# Reading the interface between a minibinder and HypA

A tyrosine flanked by two glutamates sits on a β-strand of the bacterial hydrogenase maturation factor HypA, offering an aromatic ring amid negative charge. This protein was the target for a 67-residue minibinder.

Target sequence: MHEWALAEAVVEAVIKEAEKESLKEILKVKLMVGELQQVDLDVFTFSLEKLTESYNSILSMDKFIIEIEKSLLKCRVCENCWSYGQSLKELADEQTEAIHFVPEVAHVYMRCPQCGSPDFEIVKGRGLWIEYIEGEK

Starting binder: RNGYVLIKFGPNGILKVVITVDSGKVYVRTKDAIFDNLLSEKIYDYETDEEVDRIIEEALEEFRKLQ

Modelled complex:
Amino acid sequence: MHEWALAEAVVEAVIKEAEKESLKEILKVKLMVGELQQVDLDVFTFSLEKLTESYNSILSMDKFIIEIEKSLLKCRVCENCWSYGQSLKELADEQTEAIHFVPEVAHVYMRCPQCGSPDFEIVKGRGLWIEYIEGEK
Amino acid sequence: RNGYVLIKFGPNGILKVVITVDSGKVYVRTKDAIFDNLLSEKIYDYETDEEVDRIIEEALEEFRKLQ
């Protein structure tokens, strides 16, 4: 499962860093998740909870802080910048419905709101990463 | 005695701040986490536990917000 594998990687990385620094307790783990990242956060957080059960003495689910990174799209033609929410407002209902069921097709329908070009890049809004780990020695 | 570590994963690499309390002083050391070399050090005197807590939290918050 995609979310389970991501949670395993996160927990492994956090524990490895804690061992490297000889931490007695992990106090905070800040996770960033791009708003365009294909992740079910309920499944992901459930997976984190289950995977951390074996580390209860040093890491538990309540130590994770998850923040959503807003998207940023940039036109390659006119350099206009916009967000995914702005793109959705400009799509017809049929196109919005298609993206809802199959989000990967967003690039087929989305265009720069300024010049109409379909040639744009996703600058922010993809990924899942650890921003910082905080612990006590 | 006890210390605190914050490890930050950023575009310019992995940095850490190590905060230790020793004999009336709080040491705030920023290090490159890969090579463990010291990048900066700030030393604060304190008289009360409340002052120690404030110094630690301010240092951690500053480091959390670094790019």
């Amino acid at each position: 499962m995609h979310e389970w594998a991501l949670a395993e990687a996160v927990v492994e990385a956090v524990i490895k860093e804690a061992e490297k620094e000889s931490l007695k307790e992990i106090l905070k783990v800040k996770l960033m998740v791009g708003e365009l990242q294909q992740v079910d956060l309920d499944v992901f957080t459930f997976s984190l909870e289950k995977l951390t059960e074996s580390y209860n003495s040093i890491l538990s689910m309540d130590k994770f802080i998850i923040e959503i990174e807003k998207s940023l799209l940039k036109c390659r033609v006119c350099e206009n910048c916009w967000s995914y929410g702005q793109s959705l407002k400009e799509l017809a209902d049929e196109q919005t419905e298609a993206i809802h069921f199959v989000p990967e097709v967003a690039h087929v329908y989305m265009r720069c709101p300024q010049c109409g070009s379909p040639d744009f890049e996703i600058v922010k809004g993809r990924g899942l990463w650890i921003e910082y780990i905080e612990g006590e020695k | 005695r006890n210390g605190y570590v914050l490890i930050k994963f950023g575009p310019n690499g992995i940095l850490k701040v190590v905060i230790t309390v020793d004999s009336g002083k709080v040491y705030v050391r920023t290090k490159d986490a890969i090579f463990d070399n010291l990048l900066s050090e700030k030393i604060y005197d304190y008289e009360t536990d409340e002052e120690v807590d404030r110094i630690i939290e301010e240092a951690l918050e500053e480091f959390r917000k670094l790019q």

The binder's first strand paired with the target segment around that tyrosine, Y132: binder G3, V5, I7 and F9 made backbone hydrogen bonds to target K137, G135, I133 and E131, respectively. All structures and outcomes here were computed, by predicting each complex and evaluating its interface, and none was measured. Each trial began from the best design so far, called the working design, and was compared with it.

## 1. D22E and F35N

Neither D22, on the binder's second strand, nor F35, in a loop, had a steady contact with the target. Replacing both was predicted to be helpful, and the pair entered the working design. E22 and N35 made no lasting contact either, so the contacts did not explain the gain, and neither replacement could be credited alone.

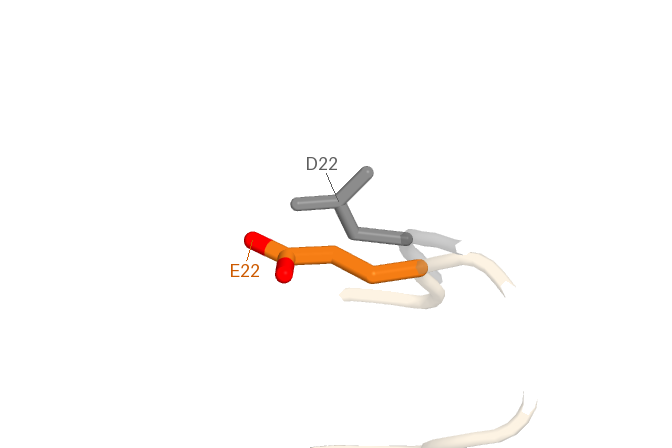
D22E, with the old side chain gray and the new one orange; target residues, blue in close-ups, are too distant to appear here. Here and below, any dashes link polar atoms that lie close in one sampled model; the discussion ignores those that don't recur across predictions.

## 2. V5L

Binder V5, on the first strand, rested against target L23 and K137. With leucine there, predicted affinity was lower. L5 kept those contacts and reached target E21, while binder I7 and K16 stopped packing against that glutamate. The longer side chain may have crowded its neighbours.

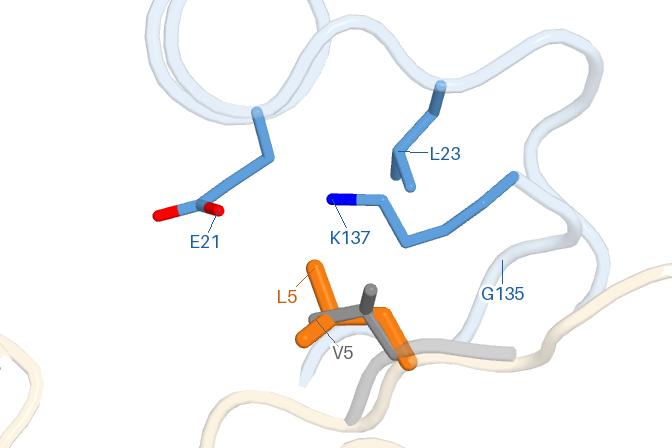
V5L with target E21, L23, G135 and K137.

## 3. G3Y

G3, early in the binder's first strand, shared a backbone hydrogen bond with target K137. Tyrosine was predicted to be very harmful. Y3 retained the bond and leaned on K137, but binder L60 lost contact with target E134. Perhaps this end of the strand needed glycine's small size or flexibility.

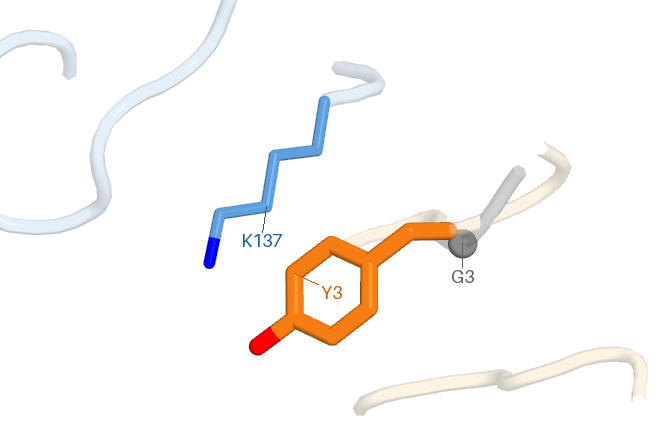
G3Y beside target K137.

## 4. I34W

The binder's loop residue I34 only grazed target K20. The tryptophan variant was expected to be a weaker binder. W34 found no steady partner on the target, and the contacts offered little further explanation.

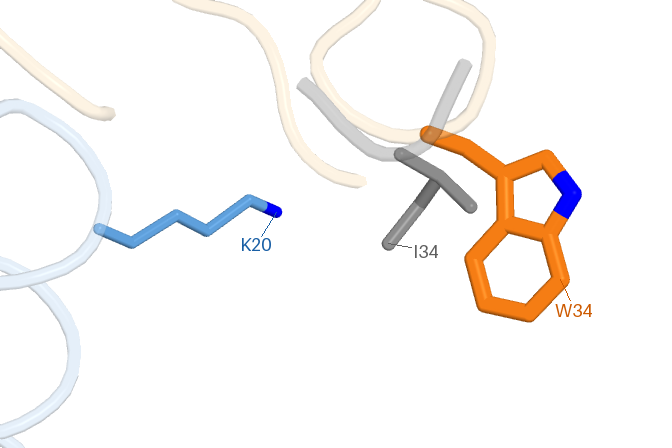
I34W with target K20.

## 5. L6M and E22D

Binder L6 lay on the first strand against target Y132 and E134, while E22, here returned to aspartate, had no steady partner. Predicted affinity fell. M6 touched the same residues, but the salt bridge from binder R64 to target E134 disappeared. That loss may have mattered, although the reversal at position 22 could also have contributed.

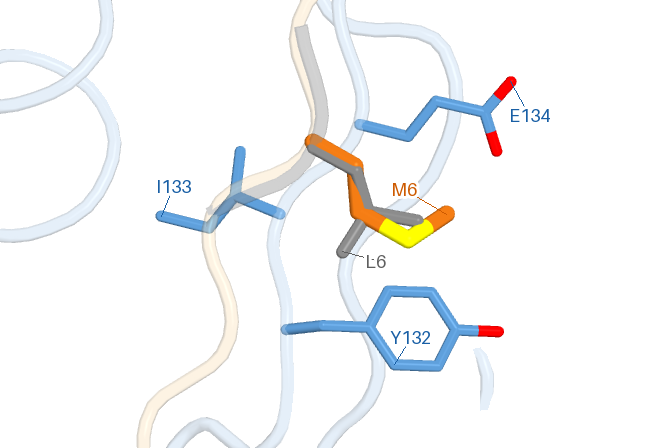
L6M with target Y132, I133 and E134.

## 6. V5T and L6A

These neighbours pointed to opposite faces of the binder strand, V5 toward target L23 and K137, and L6 toward Y132 and E134. Together the replacements gave a much lower predicted affinity. T5 kept its backbone bond but traded its packing partners for target E21, and A6 no longer reached Y132. Less nonpolar contact on both faces was a plausible cause.

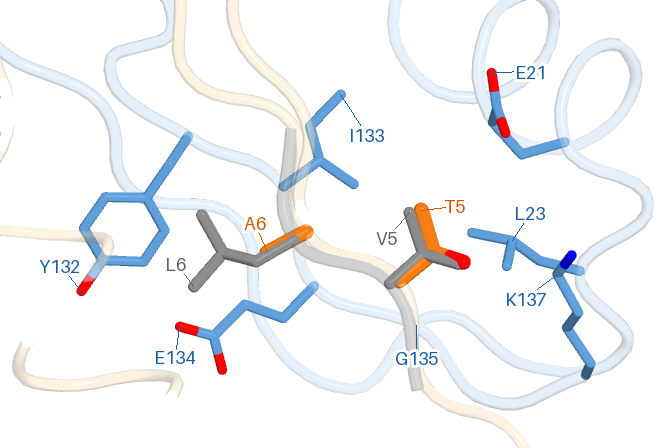
V5T and L6A with target residues including E21, L23, Y132, E134 and K137.

## 7. N2D

N2, in a loop at the binder's start, brushed target K24, E136 and K137. Aspartate was predicted to be harmful. D2 formed a salt bridge with K24, yet binder L60 came away from target E134. An ion pair on a flexible end may earn little, since water already serves both charges well.

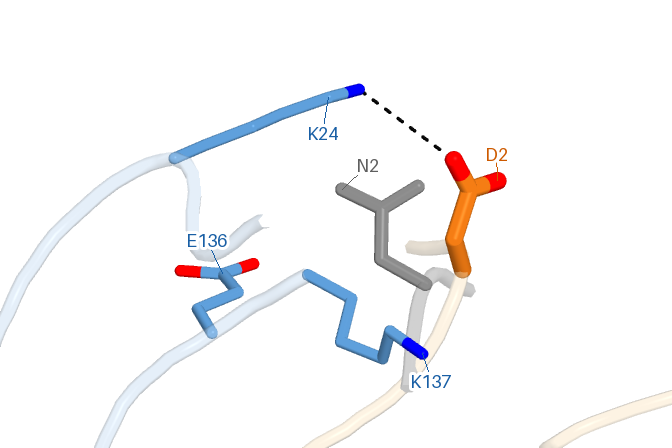
N2D with target K24, E136 and K137.

## 8. N2H and L6F

Binder N2 had only glancing contact with target K24, E136 and K137, whereas L6 sat against Y132 and E134. This variant was expected to be a far weaker binder. H2 skimmed K137 and F6 kept leucine's partners, but binder I7, K8 and L60 lost their packing against target E21, Y132 and E134, respectively. The phenyl ring may have been too bulky, though its effect was not isolated.

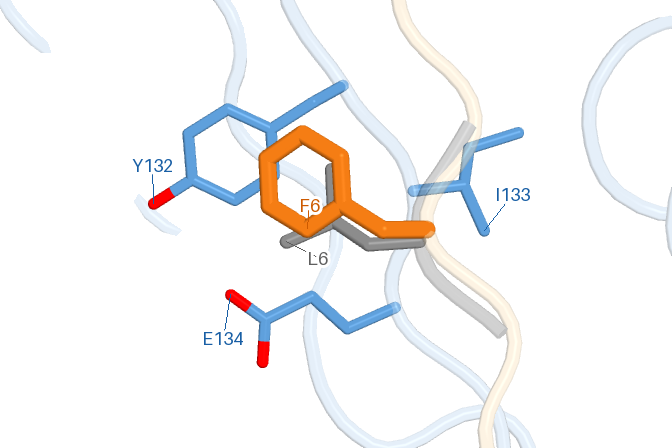
L6F with target Y132, I133 and E134.

## 9. K16I

From the binder's second strand, K16 lay along target E21 and formed a salt bridge with it. Predicted affinity dropped sharply with isoleucine. I16 still touched E21 but could not pair with its charge. Binder I7 gained contact with target E17 and I133, while L60 lost E134. The likeliest reading was that this acidic patch of the target helix favored a positive partner.

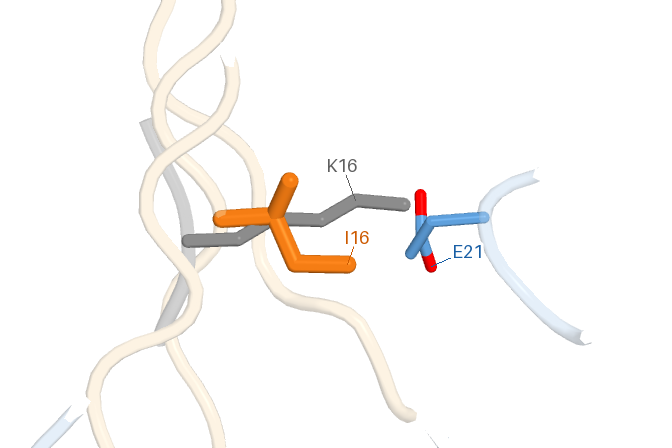
K16I beside target E21.

## 10. L60Q

L60, on the binder's helix, rested against target E134. Glutamine was predicted to be harmless but no improvement, so the working design kept leucine. Q60 hydrogen-bonded to E134, and binder F63 settled against target Y132 and E134, while binder L6 left Y132. These gains and losses apparently balanced.

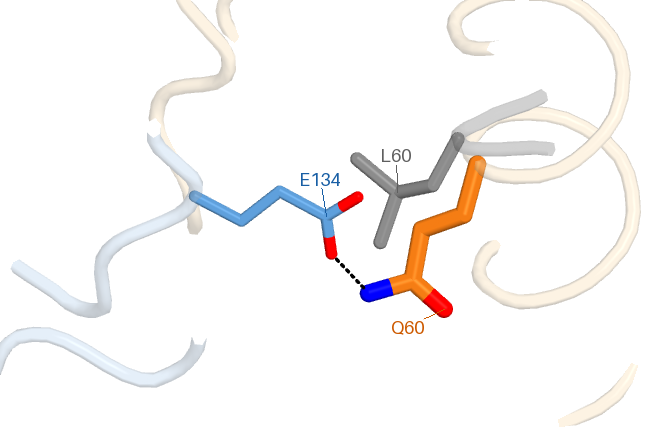
L60Q beside target E134.

## 11. I7M and I34D

Binder I7 touched target E21 and bonded through its backbone to I133, while the loop residue I34 barely reached target K20. The pair of replacements was predicted to be very harmful. M7 added packing against target E17 and I133, D34 remained marginal to K20, and binder F9 gained Y132 as L60 lost E134. Giving up a β-branched residue, which suits a strand, or placing a new charge in the loop could have outweighed the added contact.

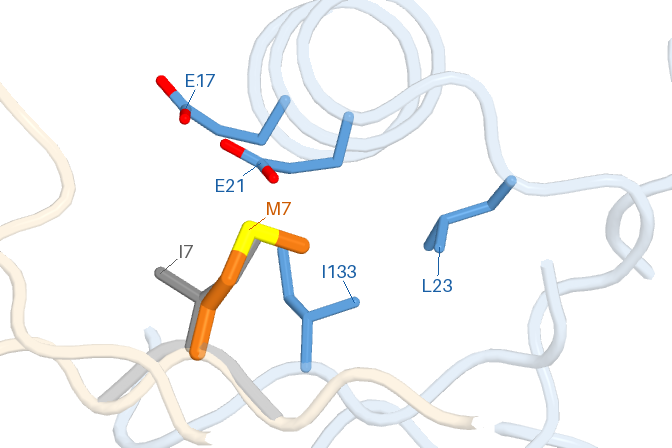
I7M with target E17, E21, L23 and I133.

## 12. L6F and A33L

Binder L6 contacted target Y132 and E134, and the backbone of A33, in a binder loop, hydrogen-bonded to target K20. Predicted affinity was far lower after the two replacements. F6 held the same partners, but L33 lost K20, and binder Y4, I7 and K8 stopped packing against target E136, E21 and Y132, respectively. The I7 and K8 losses echoed trial 8, suggesting that a ring at position 6 disturbed the strand.

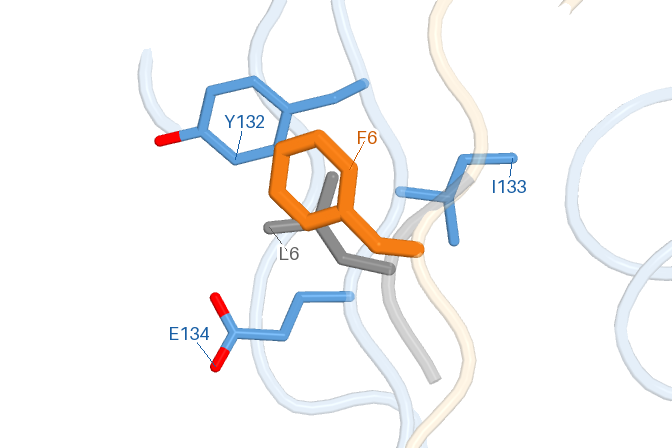
L6F with target Y132, I133 and E134.

## 13. A33V and R64Q

R64, on the binder's helix, lay against target Y132 and made a salt bridge with E134, despite the nearby positive charge of target K28. Binder A33 had its backbone bond to target K20. Replacing both was expected to give a weaker binder. Neither V33 nor Q64 held a steady target contact, and packing shifted along the first strand. Either lost attachment could have been responsible.

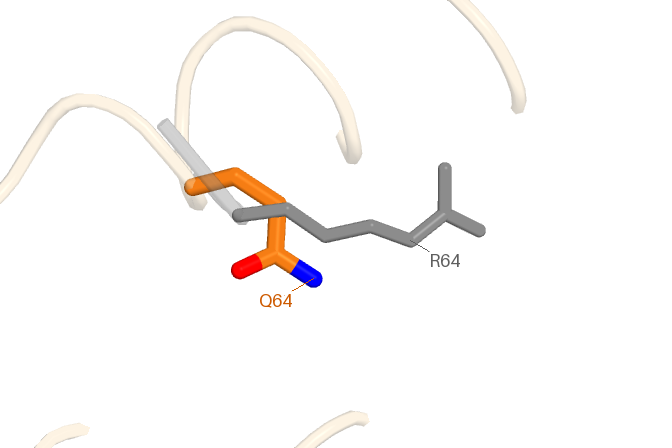
R64Q, with the old binder overlaid on the new pose and no target residue near enough to draw.

## 14. L60I

This trial exchanged binder L60, which leaned on target E134, for its isomer. The change was predicted to be harmful. I60 hardly reached E134, which instead took a hydrogen bond from binder Y4. Binder K16 gained a salt bridge to target E17, but L6 and K8 left target Y132 and I7 left E21. Branching near the backbone probably suited this helical position less well than the shape of leucine or glutamine.

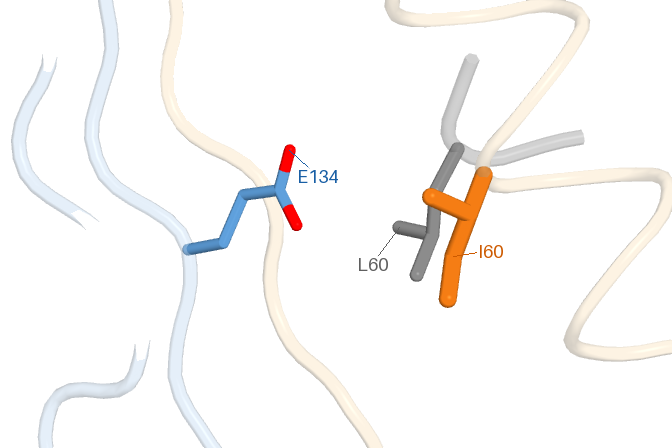
L60I with target E134.

## 15. R64L

Here binder R64, with its contact to target Y132 and salt bridge to E134, was replaced alone. Predicted affinity was lower. L64 still met Y132 and removed the like-charge pairing with target K28, but the salt bridge was gone, as was the packing of binder Y4 against E136 and L60 against E134. Arginine's attraction to E134 seemed to be worth more than any repulsion from K28.

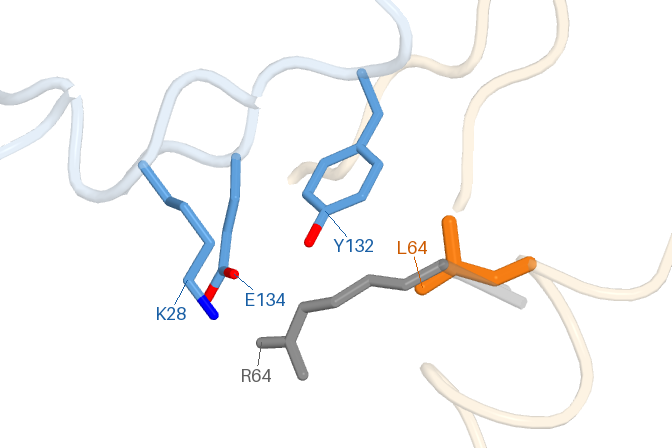
R64L with target K28, Y132 and E134.

## 16. A33E and R64K

In the working design, A33 bonded through its backbone to target K20, and R64 engaged target Y132 and E134. The double replacement was predicted to weaken binding. E33 made a salt bridge with K20 but came close to the like charge of target E21, and K64 had no steady contact. Lysine may have lacked arginine's reach and flat guanidinium group, although repulsion at E33 was another possible cause.

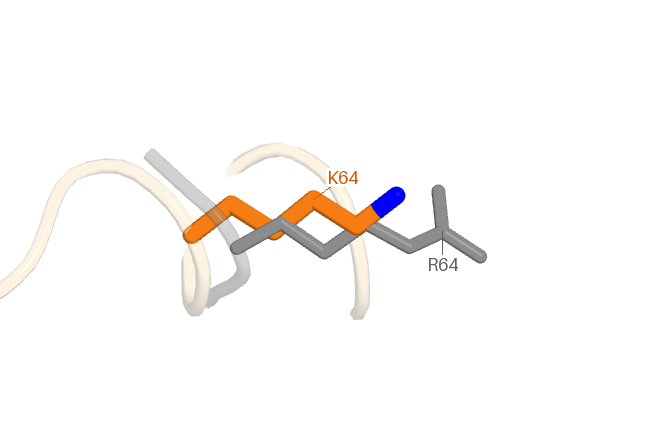
R64K, with the old binder overlaid on the new pose and no target residue near enough to draw.

## 17. L6Y

Binder L6, lying against target Y132 and E134, was the only residue changed. The tyrosine variant was expected to be a much weaker binder. Y6 kept both partners, but its neighbours rearranged: binder Y4 moved from target E136 to E134, I7 moved from E21 to E17, and K8 left Y132. Together with the phenylalanine trials, this suggested that an aromatic ring fitted poorly here.

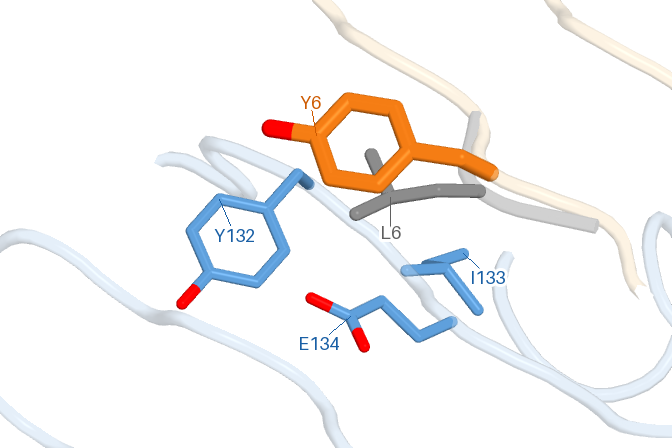
L6Y with target Y132, I133 and E134.

## 18. T30V

T30, on the binder's third strand, made no steady contact with the target. Predicted affinity was higher with valine, which joined the working design. V30 had no steady target partner either, but binder I7 gained packing against target E17 and F9 against E131, while L6 left E134 and K8 left Y132. Valine resembles threonine in shape but is nonpolar, so it may have acted indirectly through the binder's own packing.

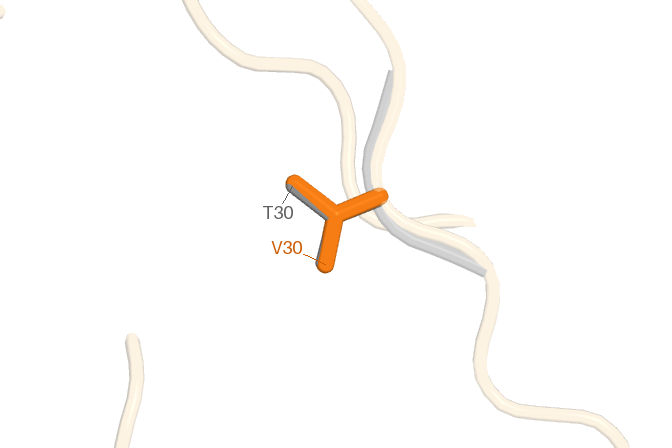
T30V, with no target residue near enough to draw.

## 19. G3F and F9H

These positions held opposite ends of the binder's paired strand. G3 bonded to the backbone of target K137, while F9 bonded to that of E131 and nestled among target E17, I130, E131 and I133. Replacing both was predicted to be very harmful. The binder shifted on the target: H9 had no steady contact, and F3 lay against target E21 and L23, taking over the backbone bond to G135 from binder V5. Removing a hydrophobic anchor at one end while adding bulk at the other probably let the strand slip out of register.

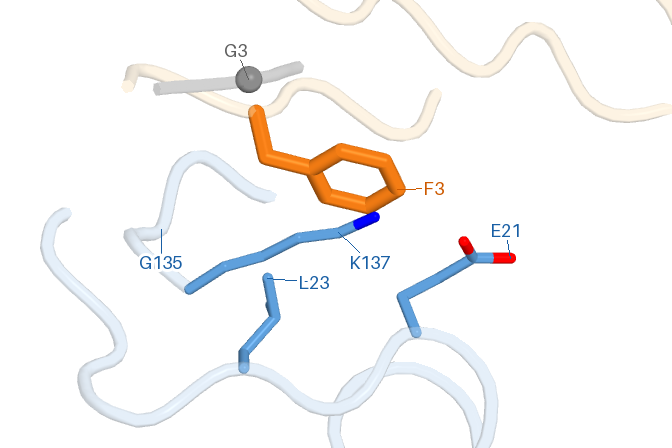
G3F, with the old binder overlaid on the new pose, alongside target E21, L23, G135 and K137.

## The final design

The best design overall carried D22E, F35N and T30V, and its predicted affinity was much higher than that of the starting binder. Its interface was modelled with confidence, although none of the three new residues steadily touched HypA.

Final binder: RNGYVLIKFGPNGILKVVITVESGKVYVRVKDAINDNLLSEKIYDYETDEEVDRIIEEALEEFRKLQ

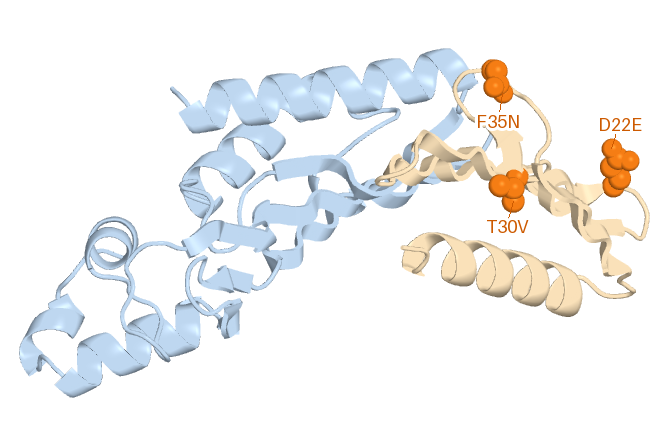
The whole final complex, with the target pale blue, the binder pale orange and the side chains that differ from the start as orange spheres.

## What HypA wants from a binder

The predictions favored a binder strand paired in register with target E131 through K137, held by the backbones of positions 3, 5, 7 and 9. Along it, they favored glycine at 3, a compact valine at 5 against target L23, and leucine at 6 against Y132. The best design also kept Y4 against target L27 and E136, I7 against E17, and the hydrophobic ring of F9 against I130 and I133, though none of these was tested alone.

Around the strand, positive side chains met the target's glutamates. The models favored lysine at 16 for E21 and arginine at 64 for E134 and Y132, while the untested K8 paired with E131. Position 60 accepted leucine or glutamine beside E134, and only alanine, of the residues tried at 33, kept the backbone bond to target K20.

The predictions argued against aromatic rings at binder positions 3 and 6, extra bulk at 5 or 34, isoleucine at 60, aspartate at 2, and loss of the charge at 16 or 64. A new contact or salt bridge was no guarantee of improvement. They favored preserving the interface side chains and refining the binder at positions away from the target.